Interviewer: The target is an ArsR/SmtB family metalloregulator transcription factor from Bacteroidota.

Target sequence: MAKKSSGNLAEGRKILRALNHKLRLKLIKYIDKNKGTFVKKMYKDLKLEQSVTSQHLRILREAGIVTTQREGKNIRYFIDYDRVKFIIKRVDDFLD

Starting nanobody, numbered sequentially: EVQLVESGGGLVQAGGSLRLSCVASGITDPLKLMAWYRQPPGNERDWVATITRSYAYYADSVKGRFTVSRDNAKNTLYLQMNSLEPEDTATYYCWDNDRQIWGQGTLVTVSS

Folding the sequences together gives this model.
């Protein structure tokens, strides 16, 4: 029986830590509802500061929860369903 | 060296359908995030659809009418356009997000 590598467990922990923040959950819900949105629309609609929003989006991107599409100087944000589904499943394999 | 070539554009009556293709050549790594954009006459280039490995995302204006798909063995991206409206008239461009390159475009004209 093949065992999961410790890298998969570490990736799962990174995702779980990224999800453990109220503002990041708000951003995830917003992006899921407004696929392909921009940072400016996010922080204006959610009444957040630009720098705070950008910092949390970086955490989400580095955790693999969101993916980005560059459009000139603008960046479109999407939930990375390919990766989030995969990583969450792997984390569950190791949890008791 | 890496090139994207769109095809399948043309003149179609409102309510009709077209299928666009985008063939990537000269690539050494698999295609990742790909997208379709369109530029209506006299207007800015607008996002239409994005496809990752298994998931597709659409602009609100095309949801339910357009379907993006891919054939990784052929390095080809498709856009199936149904229930076309005159407002869909535009030059359609393929976009490779990782390589940051555009195709040359294919013109779609929808007559009333």
């Amino acid at each position: 029986m093949a065992k999961k590598s410790s890298g998969n467990l570490a990736e799962g922990r990174k995702i779980l830590r990224a999800l453990n923040h109220k503002l990041r959950l708000k951003l995830i819900k917003y992006i899921d509802k407004n696929k392909g949105t921009f940072v400016k629309k996010m922080y204006k609609d959610l009444k957040l500061e630009q720098s705070v929003t950008s910092q949390h989006l970086r955490i989400l991107r580095e955790a693999g929860i969101v993916t980005t599409q560059r459009e000139g100087k603008n960046i479109r944000y999407f939930i990375d369903y390919d990766r989030v589904k995969f990583i969450i499943k792997r984390v569950d394999d190791f949890l008791d | 060296e890496v090139q994207l070539v769109e095809s399948g554009g043309g003149l179609v009556q409102a309510g009709g359908s077209l299928r666009l293709s985008c063939v990537a050549s000269g690539i050494t790594d698999p295609l990742k995030l790909m997208a379709w954009y369109r530029q209506p006459p006299g207007n800015e280039r607008d996002w239409v659809a994005t496809i990752t490995r298994s998931y597709a995302y659409y602009a609100d204006s095309v949801k339910g009418r357009f379907t993006v798909s891919r054939d990784n063995a052929k390095n080809t991206l498709y856009l199936q356009m149904n229930s076309l409206e005159p407002e869909d008239t535009a030059t359609y461009y393929c976009w490779d997000n990782d390589r940051q390159i555009w195709g040359q475009g294919t013109l779609v004209t929808v007559s009333s």

Designer: All structures and binding effects here are computed predictions, not experimental measurements.

Interviewer: The first trial is p.Arg53Val, in the binder's CDR2, where arginine hydrogen-bonds through its backbone to target Asp82. Might this variant be expected to bind more poorly?

Designer: Yes, much poorer binding is expected. No reliable pose emerges. Valine keeps the backbone, so that bond alone doesn't explain the loss.

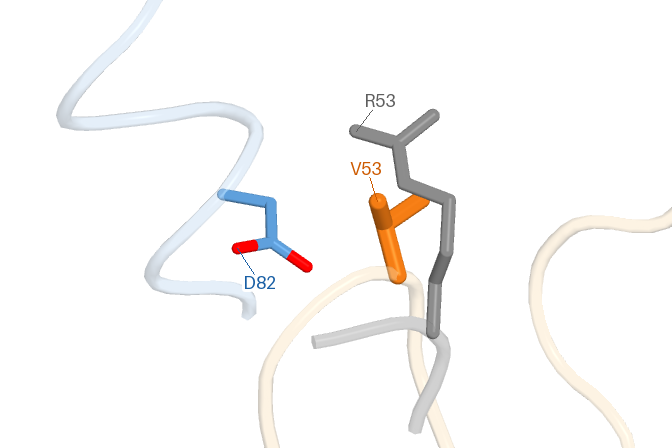
Binder mutation p.Arg53Val near target Asp82, with the old side chain gray, the new one orange and target residues blue. These views use one predicted model apiece and draw its polar contacts as dashes; the text follows the consensus of the predictions, so the two can differ.

Interviewer: In CDR3, Asn97 hydrogen-bonds to the backbone of target Thr68 and Arg70 and rests against Gln69. I say p.Asn97His would impair recognition. True?

Designer: True, predicted recognition is severely impaired. The complex becomes uncertain, perhaps because a ring cannot reproduce the small amide's bonding geometry.

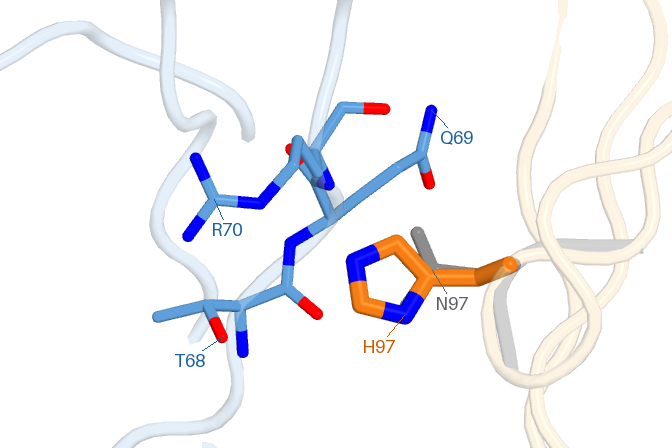
Mutation p.Asn97His laid onto the earlier pose, with target Thr68, Gln69 and Arg70.

Interviewer: CDR2's Tyr57 lies against target Lys35, Phe78 and Tyr81 and hydrogen-bonds to Ile79's backbone. Explain whether p.Tyr57Gln gains or loses affinity.

Designer: It loses a great deal of predicted affinity, and its placement is unclear. Glutamine can hydrogen-bond, but probably cannot replace a broad ring among aromatic neighbours.

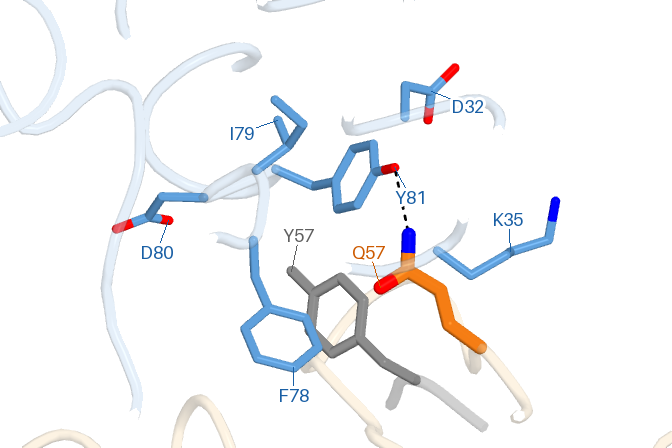
Mutation p.Tyr57Gln with target Lys35, Phe78, Ile79 and Tyr81.

Interviewer: Back to Arg53 and its backbone bond to target Asp82. Might p.Arg53Glu bind more poorly?

Designer: Yes, far weaker binding is expected, with no dependable pose. A negative charge near the target's Asp80 and Asp82 may be unwelcome, though neutral valine also fares badly.

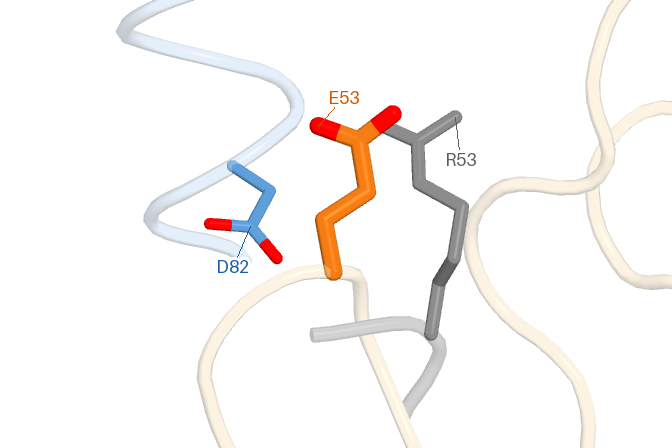
Mutation p.Arg53Glu beside target Asp82.

Interviewer: Gln100, in CDR3, leans on target Arg70. Suppose I claim p.Gln100Ser would impair recognition. True?

Designer: Not true; recognition is predicted to improve. Serine hydrogen-bonds to Arg70. Elsewhere, the binder's framework Tyr37 gains a hydrogen bond to target Glu71, and binder Tyr55 meets target Lys85. The smaller side chain may let the surfaces settle together. This variant becomes the current lead.

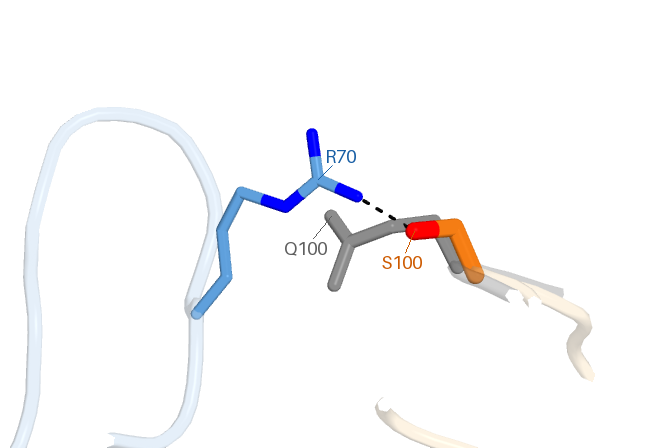
Mutation p.Gln100Ser beside target Arg70.

Interviewer: Does p.Arg53Tyr, replacing the arginine whose backbone bonds to target Asp82, gain or lose affinity against the current lead?

Designer: It loses predicted affinity. Tyrosine keeps the backbone bond and also touches Asp82, so the contacts don't explain the decline. Losing a positive charge near acidic residues might.

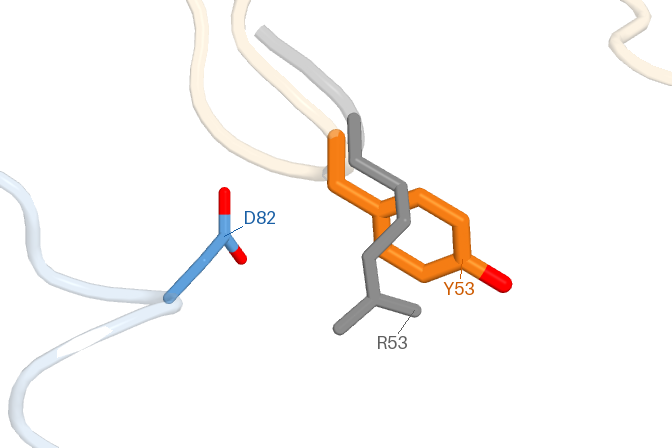
Mutation p.Arg53Tyr beside target Asp82.

Interviewer: Might p.Asn97Lys, replacing the amide bonded to the backbone of target Thr68 and Arg70, weaken binding?

Designer: Yes, it should weaken greatly. No convincing complex forms. Lysine can donate hydrogen bonds, but is probably too long and cannot accept them as asparagine does.

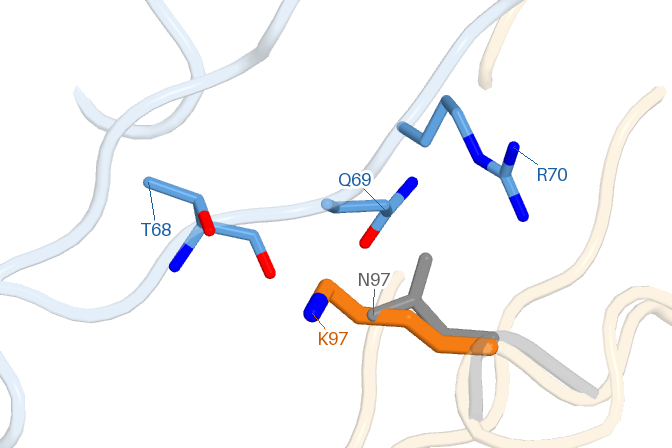
Mutation p.Asn97Lys superposed on the earlier pose, with target Thr68, Gln69 and Arg70.

Interviewer: Consider p.Arg53Met, again at the backbone contact with target Asp82. It would impair recognition: true?

Designer: True, and heavily so in the prediction. The binder finds no trustworthy position. Methionine is long and flexible but uncharged, which suggests that length alone is insufficient.

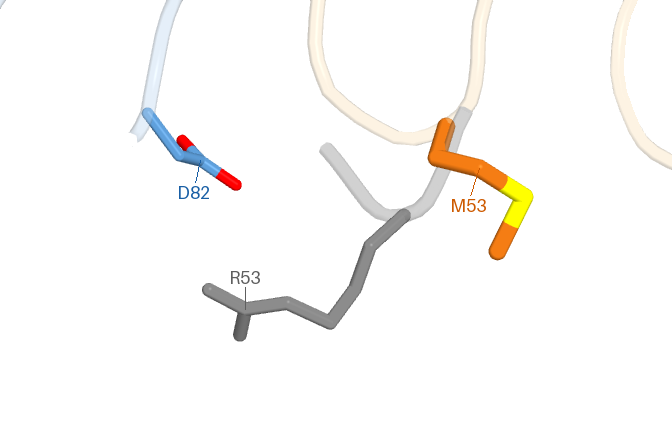
Mutation p.Arg53Met near target Asp82.

Interviewer: Thr52, in CDR2, hydrogen-bonds to target Asp82. Explain whether p.Thr52Val gains or loses affinity.

Designer: It gains predicted affinity. Valine gives up that bond and nestles against target Thr67, Phe78 and Asp80. Binder Arg53 now touches Asp80 and Asp82 and forms a salt bridge with Asp80, while binder Tyr55 loses its packing against target Lys85. A nonpolar group of threonine's size seems to suit the surface by Phe78, and the salt bridge may help too. The current lead now carries p.Gln100Ser and p.Thr52Val.

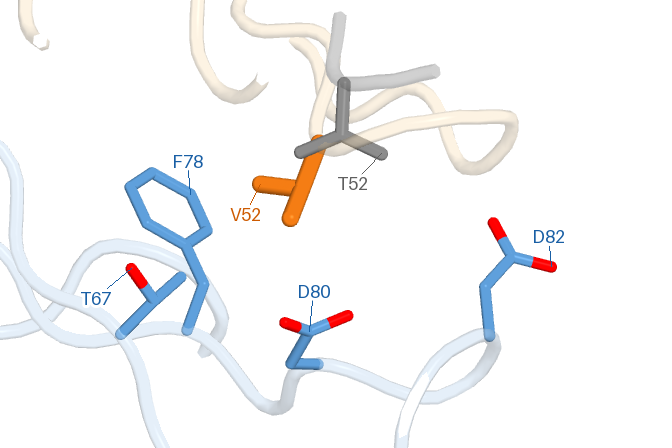
Mutation p.Thr52Val with target Thr67, Phe78, Asp80 and Asp82.

Interviewer: Arg53 now pairs with target Asp80 and touches Asp82, but sits near the like charge of target Arg83. Might p.Arg53Tyr bind more poorly in this setting?

Designer: Yes, much poorer binding is expected, and this time the pose is unreliable. The same mutation probably costs more because there is now a salt bridge to lose.

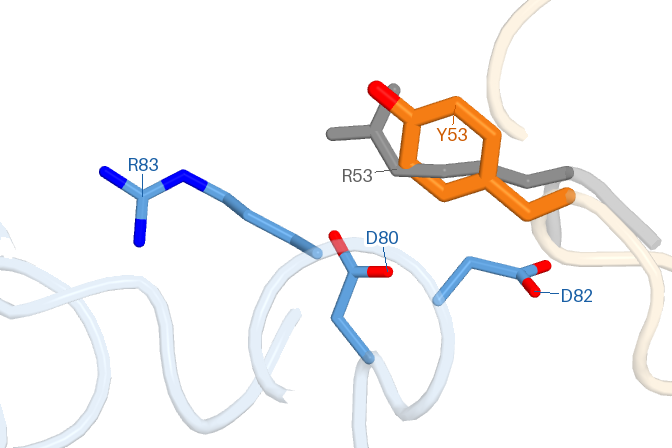
Mutation p.Arg53Tyr laid onto the earlier pose, with target Asp80, Asp82 and Arg83.

Interviewer: Tyr57 still contacts target Lys35, Phe78, Tyr81 and the Ile79 backbone. Is it true that p.Tyr57Leu would impair recognition?

Designer: True, modelled recognition falls sharply, leaving no clear pose. Neither polar glutamine nor nonpolar leucine substitutes, so the site probably wants the ring, perhaps with its hydroxyl.

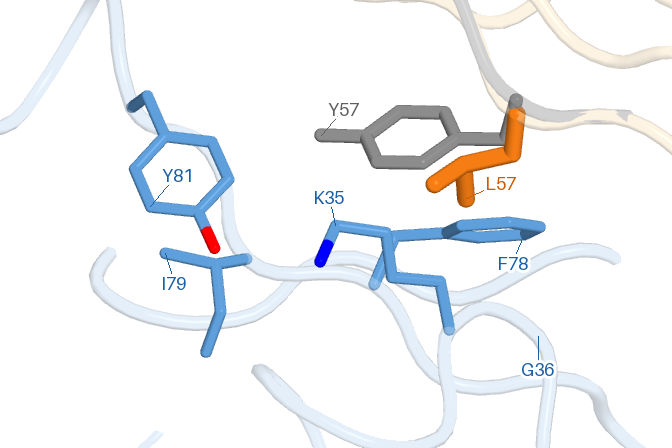
Mutation p.Tyr57Leu superposed on the earlier pose, with target Lys35, Phe78, Ile79 and Tyr81.

Interviewer: Does p.Asn97Leu gain or lose affinity, given asparagine's bonds to the backbone of target Thr68 and Arg70?

Designer: It loses much of its predicted affinity, and the docking is uncertain. Leucine is close in size but cannot make those bonds, so shape alone seems inadequate.

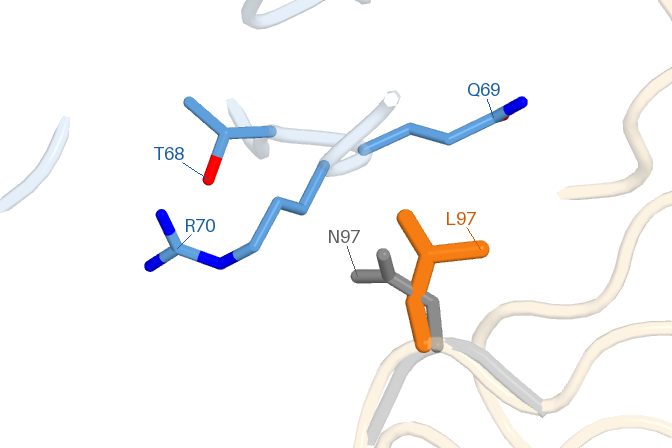
Mutation p.Asn97Leu laid onto the earlier pose, with target Thr68, Gln69 and Arg70.

Interviewer: CDR2's Ser54 hydrogen-bonds to target Asp82 through both backbone and side chain. Might p.Ser54Gly bind more poorly?

Designer: Yes, poorer binding is expected. Only the backbone bond remains. The hydroxyl likely helps hold the carboxylate, and glycine may also loosen the loop.

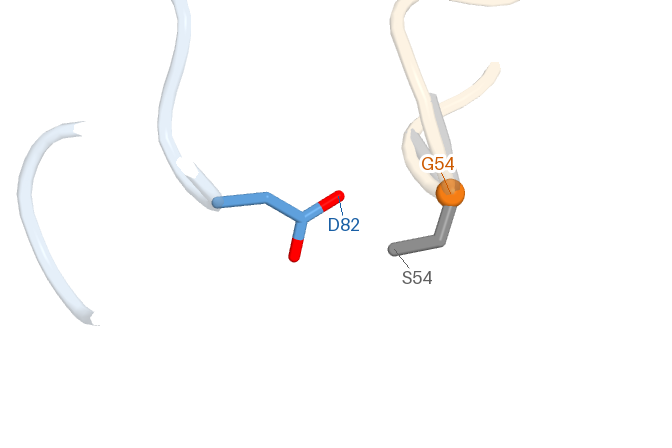
Mutation p.Ser54Gly beside target Asp82.

Interviewer: Take p.Asn97Ile, at the position that touches target Gln69 and bonds to the backbone on either side. Recognition would suffer: true?

Designer: True, it is predicted to suffer badly, with no credible pose. Like histidine, lysine and leucine, isoleucine lacks the compact amide that this stretch of backbone appears to need.

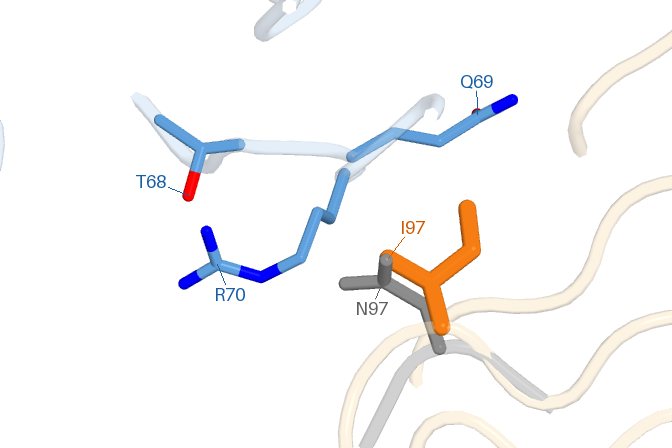
Mutation p.Asn97Ile superposed on the earlier pose, with target Thr68, Gln69 and Arg70.

Interviewer: Leu33, in CDR1, rests on target Gln69. Explain whether p.Leu33Met gains or loses affinity.

Designer: Neither; predicted affinity is roughly conserved. Methionine reaches target Thr67, Thr68 and Phe78 as well as Gln69, but binder Asn97 loses its bond to the backbone of target Arg70. These effects may cancel, and the current lead keeps leucine.

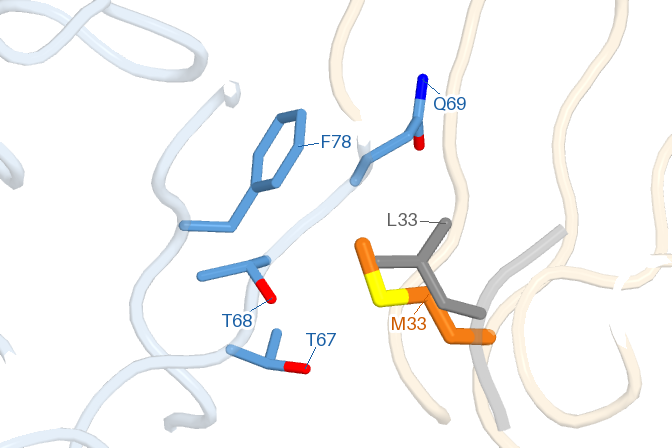
Mutation p.Leu33Met with target Thr67, Thr68, Gln69 and Phe78.

Interviewer: CDR2's Tyr55 lies against target Tyr81 and Asp82 and hydrogen-bonds to Lys85. Might p.Tyr55Asp bind more poorly?

Designer: Yes, it should bind far more poorly. Aspartate still touches Tyr81, but loses the Lys85 bond and the packing on Asp82. Its negative charge near Asp82 probably adds repulsion.

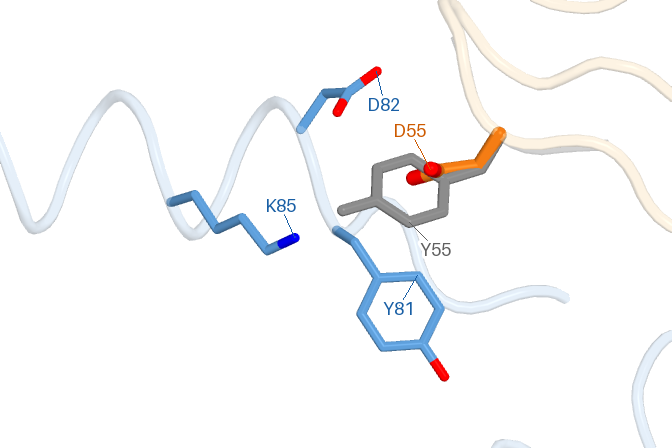
Mutation p.Tyr55Asp with target Tyr81, Asp82 and Lys85.

Interviewer: Now p.Tyr55Trp, replacing the same contacts with target Tyr81, Asp82 and Lys85. Would it be true to say recognition is impaired?

Designer: True, the predicted impairment is large. Only the Tyr81 contact survives. Both replacements lose the same contacts, suggesting that tyrosine's shape and hydroxyl matter beyond being aromatic.

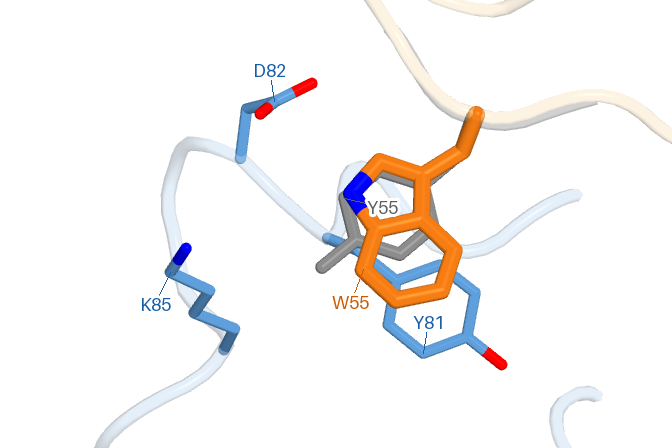
Mutation p.Tyr55Trp with target Tyr81, Asp82 and Lys85.

Interviewer: Does p.Leu33Arg, replacing the leucine against target Gln69, gain or lose affinity compared with the current lead?

Designer: It loses predicted affinity by a wide margin, and no firm pose appears. Since methionine is tolerated, this spot may accept nonpolar chains but not a bulky, charged one.

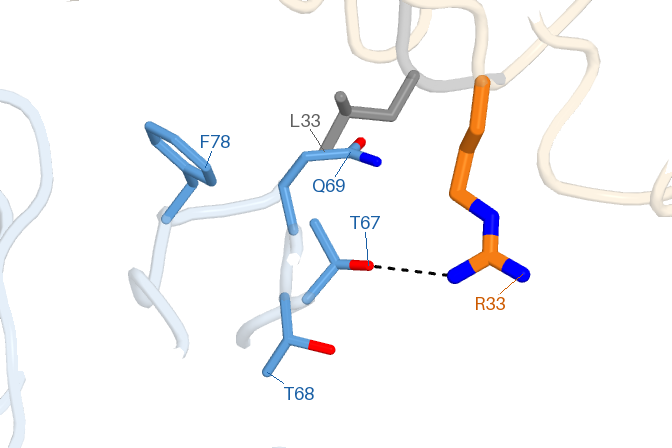
Mutation p.Leu33Arg with target Thr67, Thr68, Gln69 and Phe78.

Interviewer: Which design comes out best overall?

Designer: The one carrying p.Thr52Val and p.Gln100Ser. It is predicted to bind far better than the starting nanobody, with a confidently modelled interface.

Final sequence: EVQLVESGGGLVQAGGSLRLSCVASGITDPLKLMAWYRQPPGNERDWVATIVRSYAYYADSVKGRFTVSRDNAKNTLYLQMNSLEPEDTATYYCWDNDRSIWGQGTLVTVSS

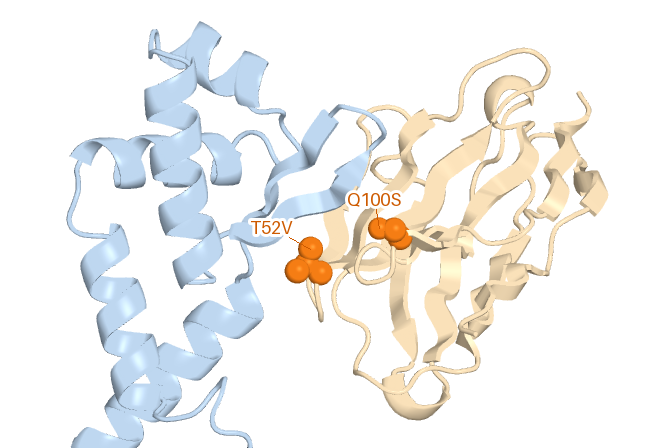
The whole final complex, with the target pale blue, the binder pale orange and the side chains changed by p.Thr52Val and p.Gln100Ser as orange spheres.

Interviewer: What does this target want from a binder?

Designer: The predictions favor a CDR2 fitted to the target's stretch from Phe78 to Lys85. That means nonpolar Val52 against target Phe78, positive Arg53 paired with Asp80, and Ser54's hydroxyl on Asp82. Binder Tyr55 and Tyr57 each supply a ring against target Tyr81 and a hydrogen bond, to Lys85 and the Ile79 backbone respectively.

Along the target strand from Thr67 to Glu71, they favor the binder's Asn97 for backbone bonding and leucine or methionine at position 33. Serine is preferred to glutamine at binder position 100, although its Arg70 bond is not among the final contacts. Binder Tyr37, Trp47 and Thr50 complete the interface against target Gln69, Glu71, Arg76 and Phe78, but no trial varies them.

In the binder, the predictions argue against removing the positive charge at 53 or the hydroxyl at 54, putting arginine at 33, and replacing Asn97, Tyr55 or Tyr57, even with a side chain of similar size or character.